# Mutations in a minibinder against 4-hydroxy-tetrahydrodipicolinate synthase

The target was 4-hydroxy-tetrahydrodipicolinate synthase from the Terrabacteria group.

Target sequence: MEIGRLLTAMITPFDENGEVNYEMSAKLAKAIIDSGSDGLVIGGTTGEAPTISDEEKLKLFSVVKESIGPDHALIAGTTNNNTKESVKLSKLAESTEVDGLLLTVPSYNKPTQDGLYKHFKSISEEVSIPCILYNVPSRTSLNMTDETTIKLSKLKNIVGIKEASSDLDQITKIISNTSNDFKVWSGNDNETLYILSAGGYGIVSVAGHIVSSQIKQLIGHVLEGNIEFHRL

Starting binder sequence: GKTRREQFFLELSQLIAKIARTVFKLIQENPDDPELKEKAKKFFSRLFKLFKKYAKDGTTDLEAAKEEIDAIRDEIFN

Structure prediction before any mutation:
């Protein structure tokens, strides 16, 4: 399955008792897809959202995947700063039939670039589904460099990156030095138009809750001009 | 065919896409200008936020949108 150009970073509904609202999560997921998003991302936040347990995450993945069906992508965030724990959750998430994983740069332990490479390689080797990297130094205090991203892009099931570094030179180098099969999604507003203009693949945005069809149209218009230069 | 809302958004998205590509080309033509890159980053951010604003609020006033885009450009690049 193609993951798609517009992914919505879906919020997690809670009931009045503070418990995950699985029924509302299913309804919200379907509504977002029906409004024009190609797929969803769940669990990609780095410590700013309410903490839910791994068991709750796995149930949420299953409920949401059932709701949106086999033709729309669900990308599951399954990582923390502990490689073994990340591998464990990633393997369990794979069993819920999610279509891919979101692998976020660790926020606490500040590994070296080689440490980042080894961390993500170890996780990707333990699953068969696509993995998307997530670089967001404003939240993690650690930038994954273009060199590390390019090196990771050569691994079999690392298929793209949600890029939120705000470093236009780094973004350009990633797009220019990875294969056409490695997909770059924008992770924030200040890079979105740049990434699309540079030949990036798409967007991961909270705004897809409300304006999916409009964003999808904008993606199409920016990419129409890029087709002249890249011959897709 | 299209409603006023649909036509407005078609034209707005085409305009923003064209402007974004123009600014991107300017960056490519001036690779050693960090001030230009910072200004362009601010402009891209403001354009995308404006796009989302108009997508939510239901306006169909394309001339007002063009004036707002021009004001943002002047603020950032002047």
């Amino acid at each position: 399955m193609e993951i798609g150009r517009l992914l919505t970073a879906m919020i997690t509904p809670f009931d009045e008792n503070g418990e995950v609202n699985y029924e509302m999560s299913a309804k919200l997921a379907k509504a977002i897809i029906d409004s024009g998003s190609d797929g969803l991302v769940i669990g990609g936040t780095t410590g700013e959202a309410p903490t839910i347990s791994d068991e709750e995450k796995l149930k949420l993945f299953s409920v949401v995947k059932e709701s949106i069906g086999p033709d729309h992508a669900l990308i599951a965030g399954t990582t923390n700063n502990n490689t073994k724990e990340s591998v464990k959750l990633s393997k369990l998430a794979e069993s819920t039939e999610v279509d891919g994983l979101l692998l976020t740069v660790p926020s606490y332990n500040k590994p070296t670039q080689d440490g980042l490479y080894k961390h993500f390689k170890s996780i990707s080797e333990e699953v068969s589904i696509p993995c998307i990297l997530y670089n967001v130094p404003s939240r993690t205090s650690l930038n994954m460099t273009d060199e590390t991203t390019i090196k990771l892009s050569k691994l079999k099931n690392i298929v793209g990156i949600k890029e939120a570094s705000s470093d236009l030179d780094q973004i350009t180098k990633i797009i220019s030095n990875t294969s056409n099969d490695f997909k770059v999604w924008s992770g924030n507003d200040n890079e979105t138009l740049y990434i699309l203009s540079a030949g990036g693949y798409g967007i991961v945005s909270v705004a897809g809750h409300i304006v999916s069809s409009q964003i999808k149209q904008l993606i199409g218009h920016v990419l129409e001009g890029n087709i002249e230069f890249h011959r897709l | 065919g299209k409603t006023r809302r649909e036509q407005f958004f078609l034209e707005l998205s085409q305009l923003i896409a064209k402007i974004a590509r123009t600014v991107f080309k300017l960056i490519q033509e001036n690779p050693d200008d960090p001030e230009l890159k910072e200004k362009a980053k601010k402009f891209f951010s403001r354009l995308f936020k404006l796009f989302k604003k108009y997508a939510k609020d239901g306006t169909t006033d394309l001339e007002a949108a063009k004036e707002e885009i021009d004001a943002i450009r002047d603020e950032i690049f002047n």

All structures and outcomes were computed predictions of the interface, and none was tested by experiment.

Round 1. Combining I16→E, K37→Y, F44→W and L47→F in the binder was likely a large setback relative to the starting template. No reliable complex could be modelled. I16, F44 and L47 had surrounded target L193, while K37 had formed a salt bridge with target D169. Burying a charge at position 16 was a plausible cause, but was not tested alone.

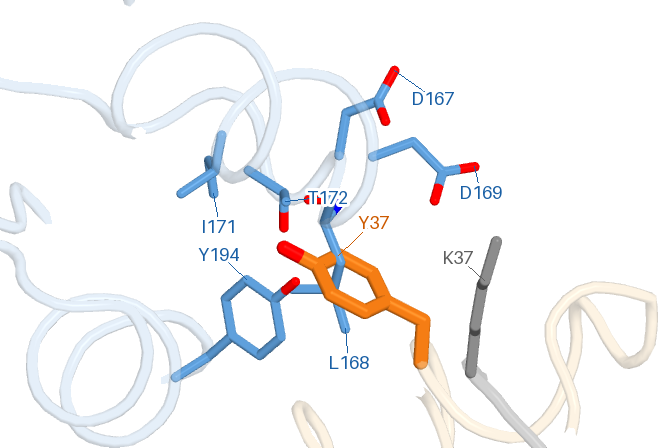
K37→Y overlaid on the template pose near target L168, D169 and Y194, with the old side chain gray, the new one orange and target residues blue. The close-ups each come from a single predicted structure, whose polar contacts are dashed; some don't hold up in repeat predictions, and the text doesn't count them.

Round 2. The A20→V, K52→E variant was expected to bind less tightly than the template. V20 still touched target L193, but E52 replaced a salt bridge to target D189 with a nearby like charge, suggesting repulsion. Binder Q28 gained contact with target F229, while binder K41 and L47 lost their packing against target S166 and L193, respectively.

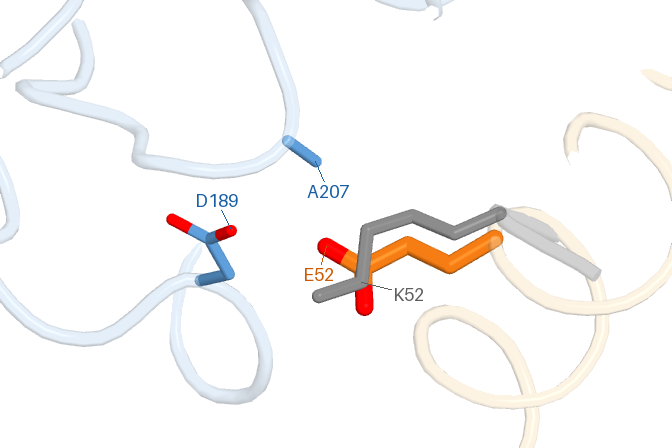
K52→E beside target D189 and A207.

Round 3. Given L47→M and F48→N, predicted binding dropped sharply. The binder could not be placed with confidence. L47 had touched target L193, and F48 had spanned target D189, T192, L193, I203 and L218. A small, polar asparagine probably could not cover that largely nonpolar patch.

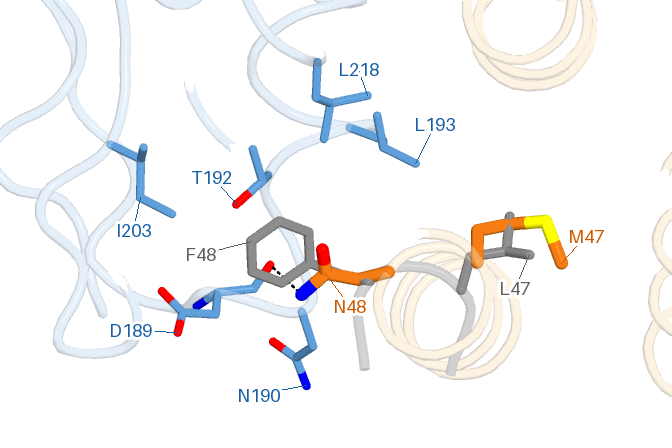
F48→N and L47→M with target D189, T192, L193, I203 and L218.

Round 4. Our calculations indicated that K25→R with K49→H favored complex formation, and this variant became the template. Neither lysine had contacted the target consistently. R25 only grazed target F229 and H49 had no stable partner, so the contacts did not explain the gain.

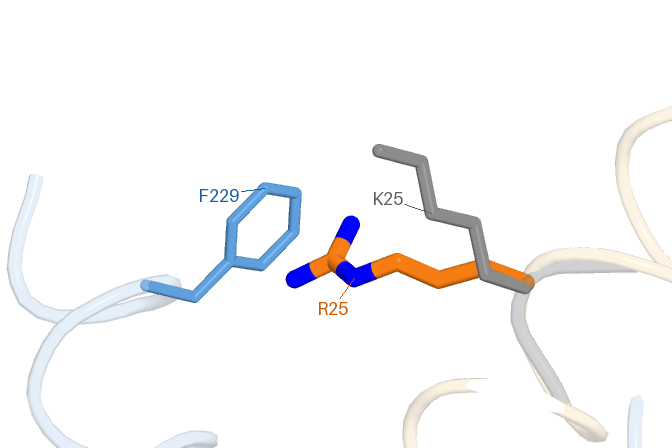
K25→R near target F229.

Round 5. The S13→H, R21→L, L47→I, K56→S mutant was predicted to bind far less avidly than the template. No dependable binding mode emerged. S13 and R21 had both hydrogen-bonded to target H221, while L47 and K56 had rested against target L193 and I210. Histidine may have been too bulky for the serine's position beside target L218.

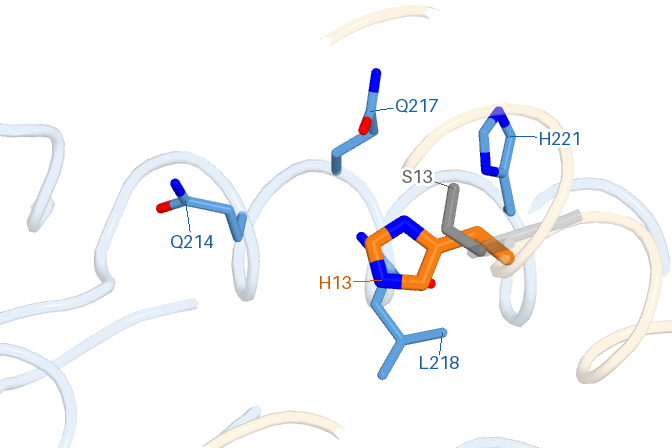
S13→H overlaid on the template pose, with target Q214, Q217, L218 and H221.

Round 6. Pairing R21→I with K41→H was likely a major step backward. The original residues had hydrogen-bonded to the target backbone at H221 and S166, respectively, and both bonds disappeared. I21 stayed against target G225, whereas H41 met target E191 instead of L168. The binder shifted, and its F48 lost contact with target I203.

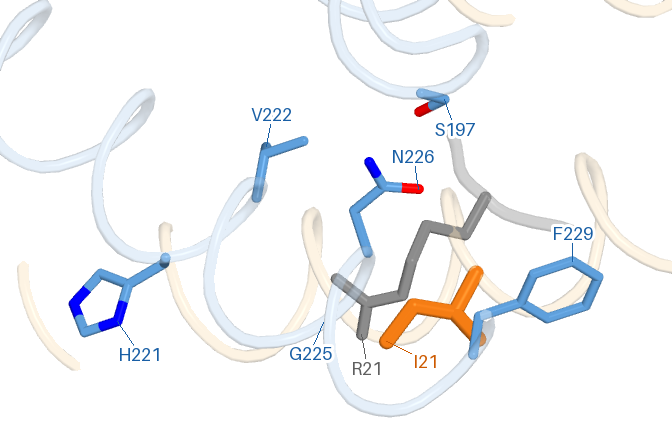
R21→I with target S197, H221, V222 and G225.

Round 7. The K41→N, K52→Y variant was expected to bind much less tightly than the template. N41 still touched target L168 but lacked the hydrogen bond to target S166. Y52 lay against target A207 and V211, giving up the salt bridge to target D189. Contacts with target N190, I203 and I210 also disappeared. The added aromatic surface apparently could not offset these losses.

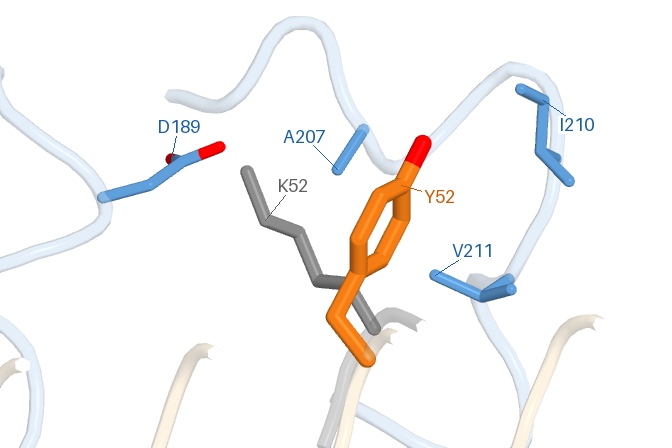
K52→Y with target D189, A207, I210 and V211.

Round 8. With S13→Q, A17→Q, K41→N and A55→F, modelled binding fell steeply. The binder's placement became uncertain. Small side chains had fitted against the target, S13 at L218 and H221, A17 at H221 and V222, and A55 at V211 and Q214. Enlarging all three may have held the surfaces apart, and the lysine that bonded to target S166 was also gone.

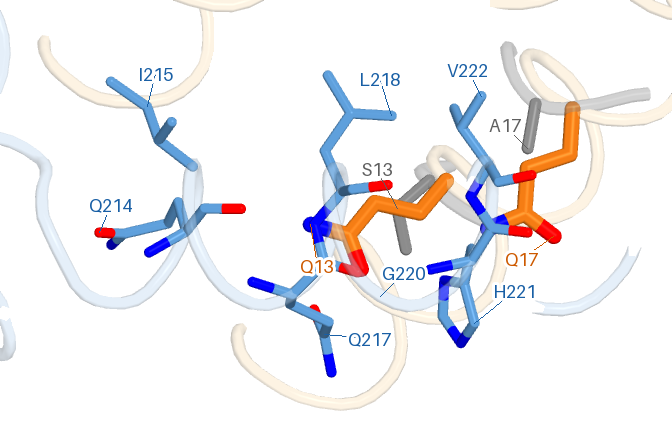
S13→Q and A17→Q overlaid on the template pose, with target L218, H221 and V222.

Round 9. Our calculations indicated that F9→L, K41→A, L47→F and A55→G strongly disfavored complex formation. No credible arrangement was found. F9 and A55 had contacted target Q214, and L47 had met target L193. Alanine could not reproduce the lysine's hydrogen bond to target S166, and glycine may have loosened the binder's second helix.

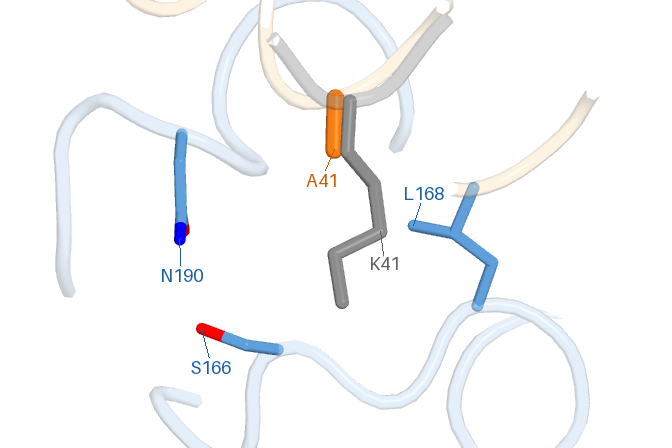
K41→A overlaid on the template pose, with target S166, L168 and N190.

Round 10. The A20→L, R21→M mutant was predicted to bind much less avidly than the template. It gave no well-defined complex. Leucine may have crowded target L193, against which A20 had sat, and methionine could not donate the arginine's hydrogen bond to the backbone of target H221.

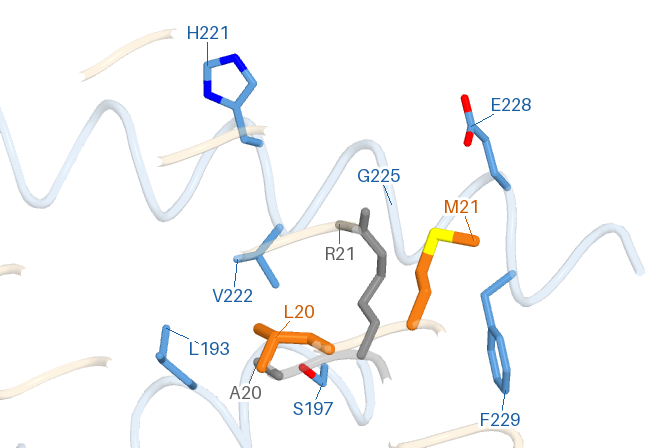
R21→M and A20→L with target L193, S197, H221 and G225.

Round 11. L10→E with F44→L was likely an improvement, and both entered the template. E10, like the leucine before it, only brushed target Q217 and H221, while L44 retained contact with target L193 and Y194. Binder S45 and H49 gained hydrogen bonds to target N190. Binder F48 gained contact with target L193 but left target I203, and binder L47 lost its L193 contact. The smaller residue at 44 may have let the helix settle differently.

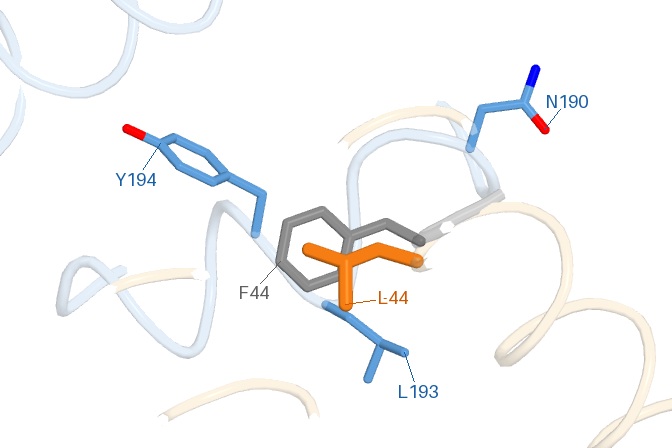
F44→L with target N190, L193 and Y194.

Round 12. The K37→H, K41→F, F51→K, A55→K variant was expected to bind far less tightly than the template. Its position on the target was unresolved. The mutations removed the lysines that engaged target D169 and S166. They also put charges where F51 and A55 had covered target V211, Q214 and L218, a mostly nonpolar surface probably ill suited to lysine.

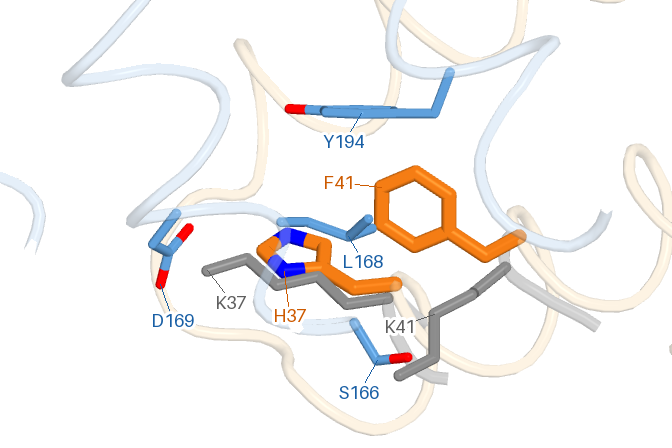
K41→F and K37→H overlaid on the template pose, with target S166, L168 and D169.

Round 13. Given F9→M, I16→V, P34→E and S45→G, predicted binding rose, and all four were carried forward. M9 kept the contact with target Q214, and V16 those with target L193 and L218. Binder S13 traded packing on target H221 for a hydrogen bond, and binder L47 regained target L193. However, E34 placed a like charge near target D169, and positions 45 and 49 lost their hydrogen bonds to target N190. These mixed changes did not clearly explain the gain.

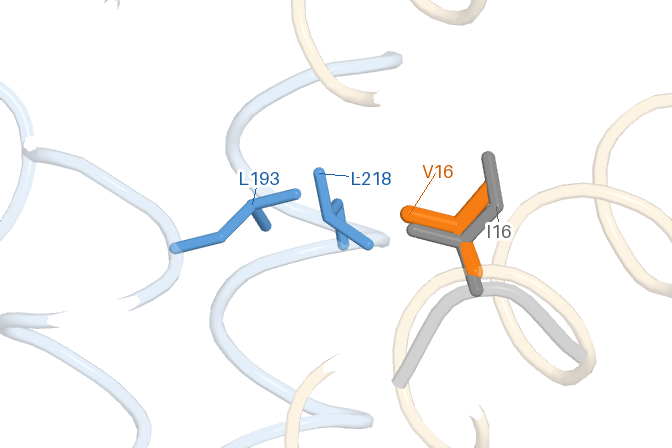
I16→V with target L193 and L218.

Round 14. Our calculations indicated that E10→L, K18→Q, F24→Y and Q28→R markedly disfavored complex formation. In the template, E10 and Q28 had hydrogen-bonded to target Q217 and Y194, F24 had covered target Y194, S197 and A198, and K18 had lacked a steady partner. The binder moved, leaving none of the new residues in consistent contact and separating its S13 from target L218. The added hydroxyl at 24 or the lost hydrogen bonds may have contributed.

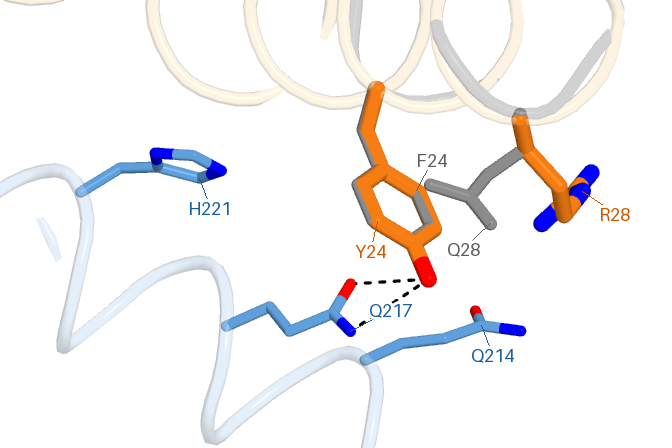
F24→Y and Q28→R, with the old binder overlaid on the new pose and target Q214, Q217 and H221 drawn.

Round 15. The R21→G, K37→R mutant was predicted to bind about as well as the template, which was retained. G21 lost the contacts with target H221 and G225 and only skimmed target S197. R37 lay against target L168 instead of pairing with target D169, and binder E34 was no longer close to that aspartate. Neither the hydrogen bond at 21 nor the salt bridge at 37 therefore appeared essential, although compensating effects were possible.

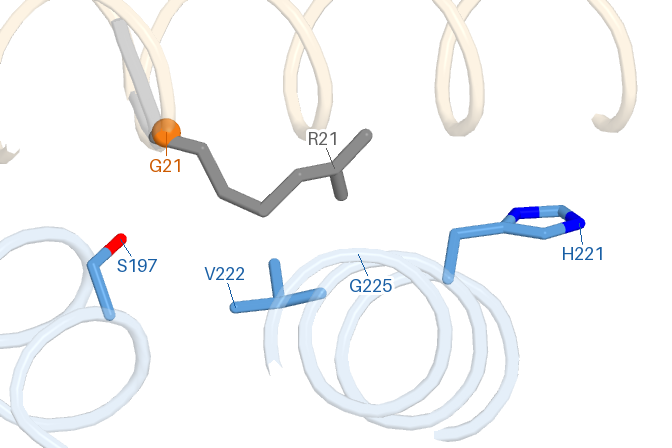
R21→G with target S197, H221, V222 and G225.

The best design came from round 13 and was predicted to bind far better than the start. It carried F9→M, L10→E, I16→V, K25→R, P34→E, F44→L, S45→G and K49→H.

Final binder sequence: GKTRREQFMEELSQLVAKIARTVFRLIQENPDDEELKEKAKKFLGRLFHLFKKYAKDGTTDLEAAKEEIDAIRDEIFN

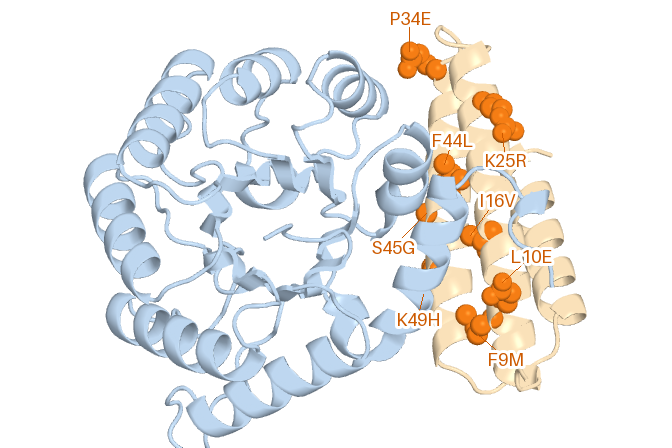
The final complex, with the target pale blue, the binder pale orange and side chains that differ from the start as orange spheres.

Because mutations always came in groups, preferences at single positions remained inferences. The predictions favored a hydrophobic binder face, formed by V16, A20, L44, L47, F48 and F51, over target L193 and L218, with binder F24 covering target Y194, S197 and A198. Smaller nonpolar residues were accepted at binder positions 16 and 44, while positions 13, 17, 20 and 55 appeared best kept as serine or alanine.

Around this core, the predictions favored binder K41 reaching the backbone of target S166 and binder K52 pairing with target D189. Binder E10 and Q28 added hydrogen bonds, whereas the polar contacts at 21 and 37 seemed more dispensable. The models disfavored variants that put charged or polar residues into the hydrophobic face, enlarged its small residues, or replaced the lysines at 41 or 52.